The target is a bacterial UDP-glucose 6-dehydrogenase, represented by this sequence: MKVCVIGTGYVGLVSGVCFAEIGNTVFCVDKDKDKIKLLKAGKVPIFEEGLVELIKKDIKNGNLVFNSDTGNAIKKSEIIFIGEA

The starting binder is a nanobody, numbered sequentially rather than by an antibody scheme: QVQLVESGGGLVQPGGSLRLSCAASGFTSSNYLMGWFRQDPGKEREFVAALLSSDDSTAYADSVKGRFTISRDNAKNTLYLQMNNPKPEDTAVYYCARTGPGGFFSIGGGEGYWGQGTQVTVSS

Computed backbone of the complex, before any changes:
């Protein structure tokens, strides 16, 4: 399924990765364009063992996409999840 | 019991304006996404605009940016869609929607809450 996760704090990132790992296409969105740029490069602002590797894997296989255009992500998605923290 | 009730739909001429209202009652959560979706007969439901309760940040479909404005009045528990400069392609049934328990919302209607819809017709 296509899932939009709103917010890239701890809850949003962990939930987004979990959704991607079980086979969804996940759009993680945040209005902070600088944060999105770092996340696209695999630079994760929180420390969680193993999270960076999963994020990089899921970006590479296209199951996890970071974007700052929330409207576009909502339009593409079947499920919306609020992940702000 | 929770409820979303849309109102304010009707006939509007191109270049005019119309304001839709969505009265929310029975909700206890303060962290939610609310938004407007629309559907033409025989087509899938389409995103229009959304508002995030935590910081009032908004998102819009490209087709309505600059013309429609989403807002809320917390004292009245009401979400608004101000439709300026409507076009014939904006003709649809407009639905108000809100995330359900756990912060989930499915556009197909399995998760989250939907109103009954209000018809907007933009004359040719």
């Amino acid at each position: 399924m296509k899932v939009c996760v709103i917010g890239t704090g701890y809850v949003g990132l962990v939930s987004g990765v979990c959704f991607a790992e079980i086979g969804n296409t996940v759009f993680c969105v945040d209005k902070d364009k600088d944060k999105i740029k770092l996340l696209k490069a695999g630079k994760v602002p929180i420390f969680e063992e193993g999270l960076v590797e999963l994020i990089k894997k899921d970006i590479k296989n296209g199951n996890l996409v970071f974007n700052s255009d929330t409207g576009n992500a909502i339009k593409k998605s079947e499920i919306i999840f609020i992940g702000e923290a | 019991q929770v409820q979303l009730v849309e109102s304010g739909g009707g006939l509007v001429q191109p270049g005019g304006s119309l304001r839709l209202s969505c009265a929310a009652s029975g909700f206890t959560s303060s962290n939610y996404l609310m938004g407007w979706f629309r559907q033409d007969p025989g087509k899938e439901r389409e995103f229009v605009a959304a508002l995030l309760s935590s910081d009032d940040s908004t998102a819009y479909a490209d087709s309505v940016k600059g013309r429609f404005t989403i807002s809320r009045d917390n004292a009245k528990n009401t979400l608004y869609l101000q439709m300026n400069n409507p076009k014939p392609e904006d003709t649809a049934v407009y639905y108000c929607a809100r995330t359900g328990p756990g912060g989930f919302f499915s556009i197909g209607g399995g998760e989250g809450y939907w109103g009954q819809g209000t018809q907007v017709t933009v004359s040719s």

The site is a largely hydrophobic surface of strands and helices. The binder's CDR3 runs alongside target residues E78 to I82, hydrogen-bonding backbone to backbone. CDR1 and CDR2 cover neighbouring isoleucines, framework residues F37 and F47 lie against the target helix bearing I74, and binder D55 forms a salt bridge with target K31. Nothing here is measured; all structures and effects on binding are computed predictions. Each mutant is made from, and compared with, the best design so far, called the working design.

Scoring of N31→R places its predicted binding far below that of the starting design. Binder N31, in CDR1, only grazes target I82 and E84, and with arginine the model finds no reliable bound arrangement. The long side chain may be hard to accommodate, despite the nearby glutamate.

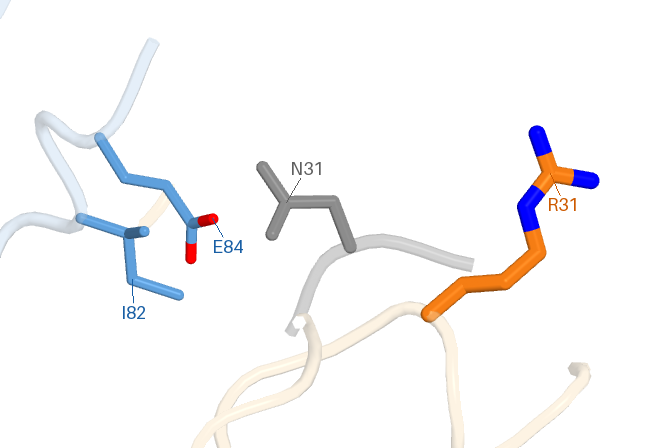
N31→R overlaid on the earlier pose near target I82 and E84, with the old side chain gray, the new one orange and target residues blue. In every panel, a dashed line is a polar contact in that particular model; a bond that most other predictions lack is treated as absent in the text.

S106→Q is flagged as probably much looser than the working design. S106, in CDR3, lightly touches target E78 and I79, and the glutamine mutant cannot be placed with confidence. Both neighbours of S106 bond to the target backbone, so a larger residue may disturb that pairing.

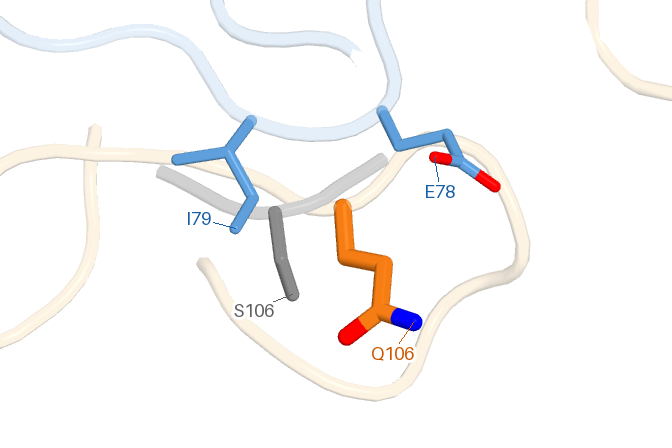
S106→Q beside target E78 and I79.

The I107→G mutant's predicted affinity falls sharply. Binder I107 makes a backbone hydrogen bond to target E78 and rests against I80, whereas glycine yields no dependable complex. Glycine retains the bonding atoms, which suggests that the cost lies in lost packing or added flexibility.

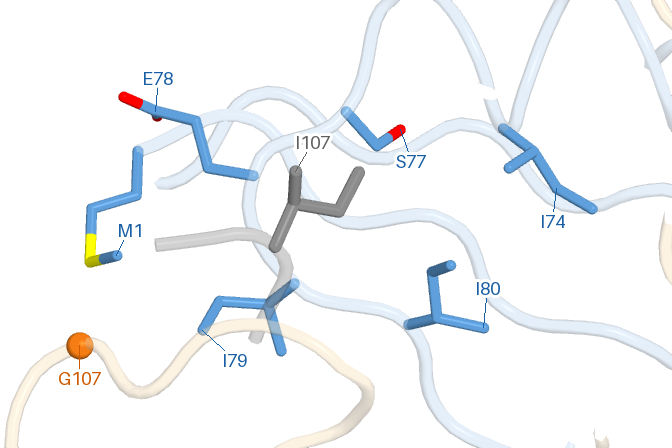
I107→G overlaid on the earlier pose, with target I74 and S77 through I80.

The model ranks L33→G far below the working design. L33, in CDR1, nestles against target I6, I80 and I82, and without its side chain the binding geometry becomes uncertain. Glycine presumably leaves this hydrophobic cluster uncovered.

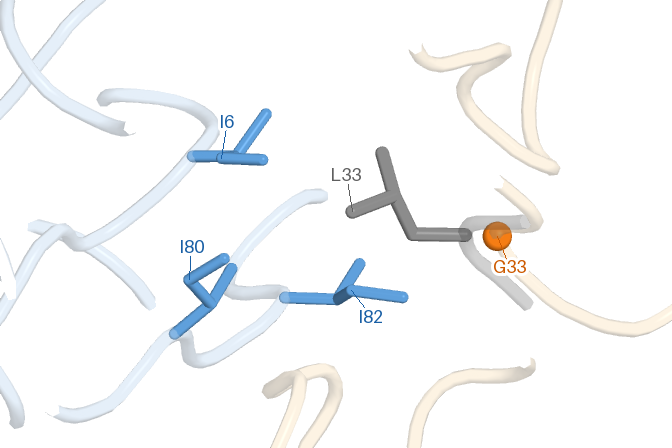
L33→G overlaid on the earlier pose, with target I6, I80 and I82.

L33→F with G102→Y is predicted to bind more tightly, and this mutant becomes the working design. F33 keeps target I80 and I82 and trades I6 for I74. In CDR3, Y102 merely brushes target F81, as glycine does, and I107 loses its contact with I80. The phenyl ring may fill the isoleucine cluster better, or tyrosine may stiffen the loop, but their contributions cannot be separated.

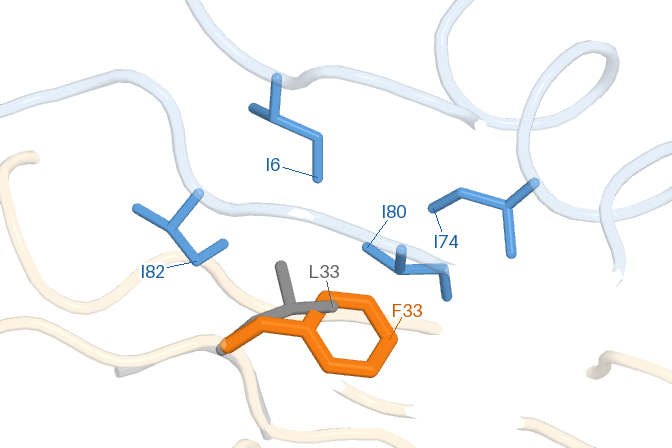
L33→F among target I6, I74, I80 and I82.

Computed affinity increases with I107→V, which is carried forward. Valine preserves the backbone bond and the packing that isoleucine now makes with target E78, while binder F47 gains contact with target K75. Considered alongside the glycine mutant, this suggests that a compact branched side chain is enough here.

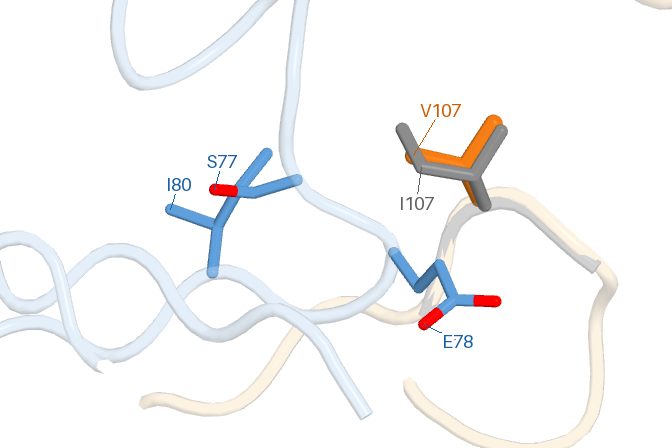
I107→V beside target S77, E78 and I80.

Scoring puts N31→S far below the working design in predicted binding. Asparagine's glancing contacts with target I82 and E84 give way to an unresolved complex. Since both a smaller and a larger residue fare badly, crowding alone is no explanation. Asparagine may help shape CDR1, although the contacts do not show this.

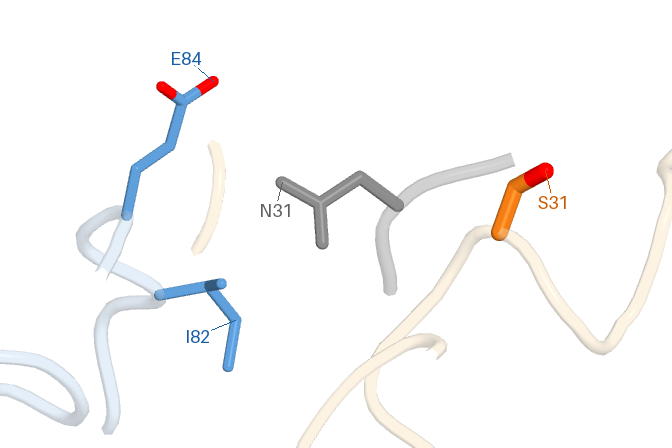
N31→S overlaid on the earlier pose, with target I82 and E84.

S57→G with F105→S is expected to bind much more loosely. S57, in CDR2, only skims target K31, whereas F105, in CDR3, both bonds to the backbone of target I80 and packs against it. The mutant has no well-defined placement. Loss of hydrophobic packing is a plausible cause, but a more flexible CDR2 could contribute.

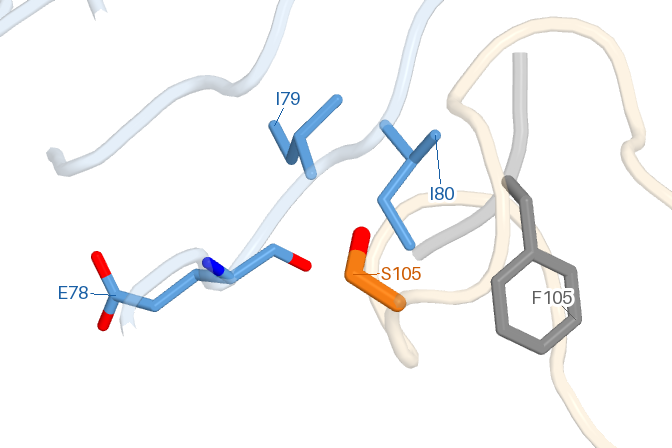
F105→S overlaid on the earlier pose, with target E78, I79 and I80.

The D55→W mutant's modelled affinity drops steeply. Tryptophan replaces the salt bridge to target K31 with a backbone hydrogen bond to that residue and packing on I6, V29, D30 and K31. Elsewhere, binder F33 gains target I6, V107 gains I80, and F104 exchanges F19 for I79. The added contacts apparently fail to repay the lost charge pair and the rearrangement.

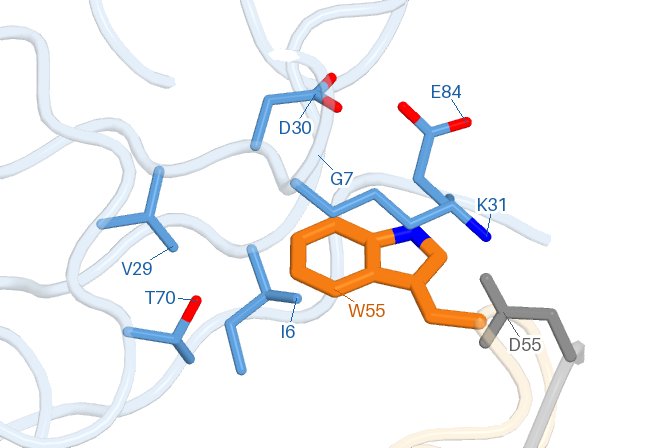
D55→W with target residues including I6, V29, D30 and K31.

The calculation places F105→L above the working design, and the substitution is kept. Leucine maintains both the backbone bond and the packing with target I80. Binder F33 now engages I6 along with I74, and F104 adds I79, while F47 lets go of K75. A smaller hydrophobic residue may allow its neighbours to settle more closely onto the target.

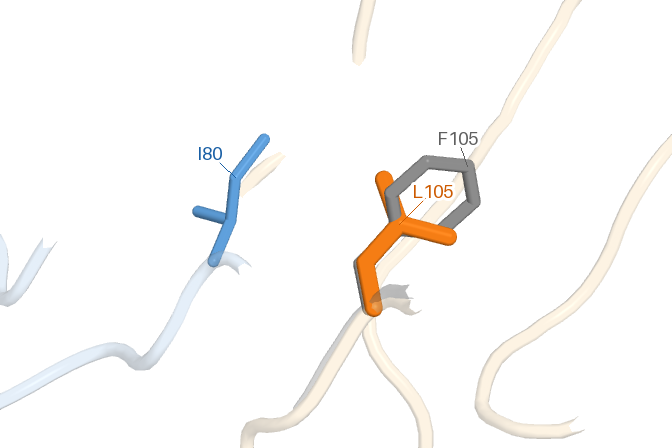
F105→L against target I80.

G103→S is flagged as probably looser in the model. Serine retains glycine's backbone bond to target I82 and adds packing on F81 and I82, so the contacts do not explain the decline. This part of CDR3 may need a conformation that glycine adopts more easily.

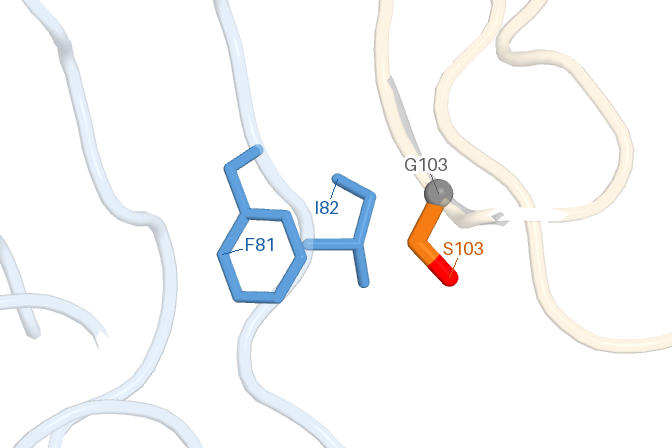
G103→S beside target F81 and I82.

Predicted affinity decreases greatly with A50→F. Alanine, in CDR2, scarcely reaches target I74. Phenylalanine lies against I6 and I74, but binder F33 loses its hold on I74 and I80. The two rings seem to compete for the same hydrophobic space.

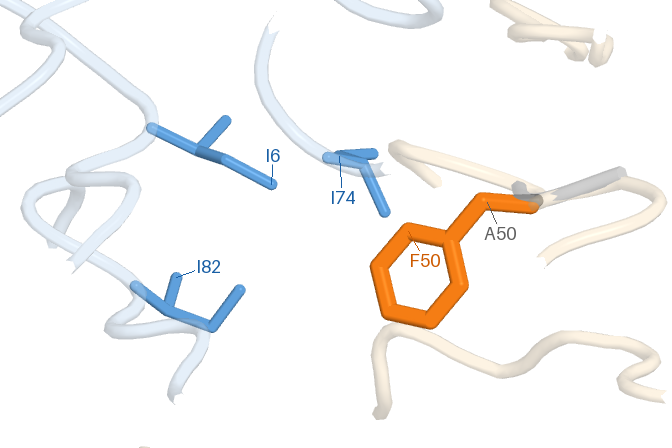
A50→F among target I6, I74 and I82.

The model puts T99→L far below the working design. T99, in CDR3, by now only lightly touches target I80 and I82, and leucine gives no trustworthy bound structure. Threonine's size or hydroxyl may support the loop, but such faint contacts leave the cause open.

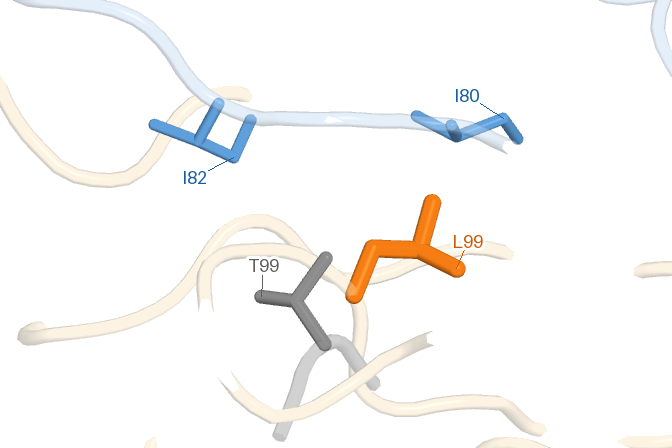
T99→L overlaid on the earlier pose, with target I80 and I82.

Y102→W is probably indistinguishable from the working design in computed binding, so tyrosine stays. Either ring just grazes target F81, consistent with a peripheral position where extra aromatic surface has little to meet.

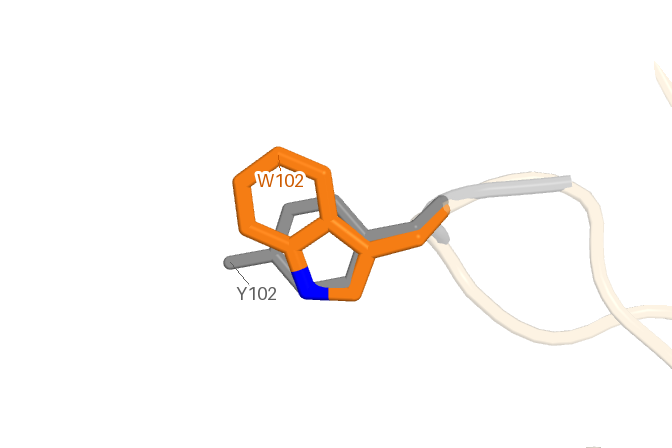
Y102→W, with no target residue close enough to be drawn.

The L52→Y mutant's expected affinity decreases. L52, in CDR2, sits against target I6 in the working design. Tyrosine instead lies on I82 and E84 and hydrogen-bonds to E84, while binder F33 loses I82. The new polar bond probably does not compensate for poorer coverage of the isoleucines.

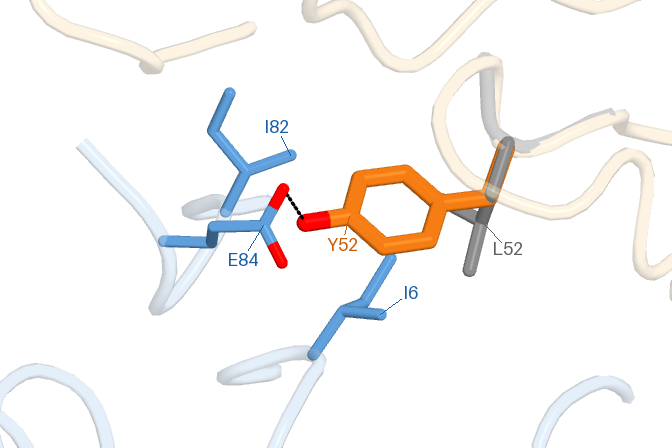
L52→Y with target I6, I82 and E84.

Scoring of D55→Y with A59→K predicts binding far below that of the working design. Binder D55 pairs with target K31, and A59, also in CDR2, fits against T70, but the mutant cannot be positioned reliably. Removing the salt bridge may be costly, as the tryptophan mutant suggests, and lysine may crowd the helix. Neither substitution is tested alone.

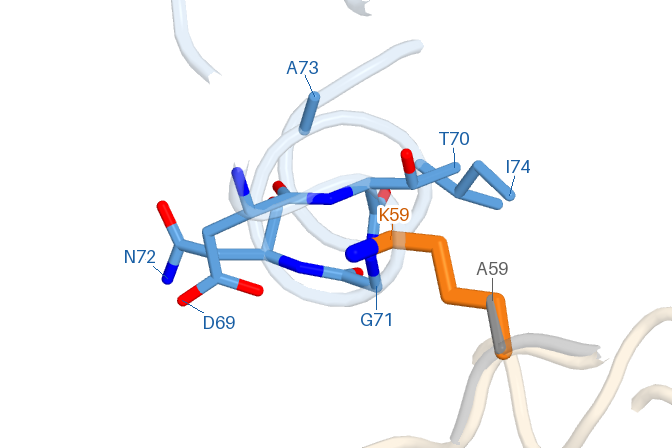
A59→K overlaid on the earlier pose, with target D69 through I74.

The best design overall carries L33→F, G102→Y, F105→L and I107→V. It has a confidently modelled interface and is predicted to bind far better than the start.

Its sequence is: QVQLVESGGGLVQPGGSLRLSCAASGFTSSNYFMGWFRQDPGKEREFVAALLSSDDSTAYADSVKGRFTISRDNAKNTLYLQMNNPKPEDTAVYYCARTGPYGFLSVGGGEGYWGQGTQVTVSS

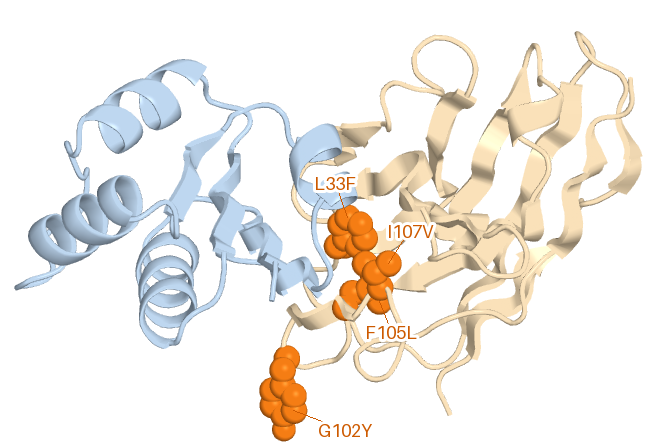
The final complex, with the target pale blue, the binder pale orange and side chains that differ from the start as orange spheres.

The predictions favor a binder that pairs its CDR3 backbone with the target and covers the adjoining hydrophobic surface with closely fitted side chains. Binder G103, L105 and V107 bond to target I82, I80 and E78 respectively. Among the residues tried, glycine is preferred at 103, a medium aliphatic residue at 105 and a small branched one at 107. Position 33 calls for a substantial hydrophobic side chain over target I6, I74, I80 and I82, accompanied by a small residue at 50 and leucine at 52. Aspartate at 55 complements target K31. Binder F104, F47 and A59 complete the packing around target F81, I74 and T70 respectively, though none is varied alone, and position 102 accepts tyrosine or tryptophan.

The predictions disfavor stripping hydrophobic contact residues to glycine, giving up the salt bridge, and adding CDR2 bulk that disturbs F33. They also favor retaining N31, T99 and S106, where even light contact with the target does not imply freedom to substitute.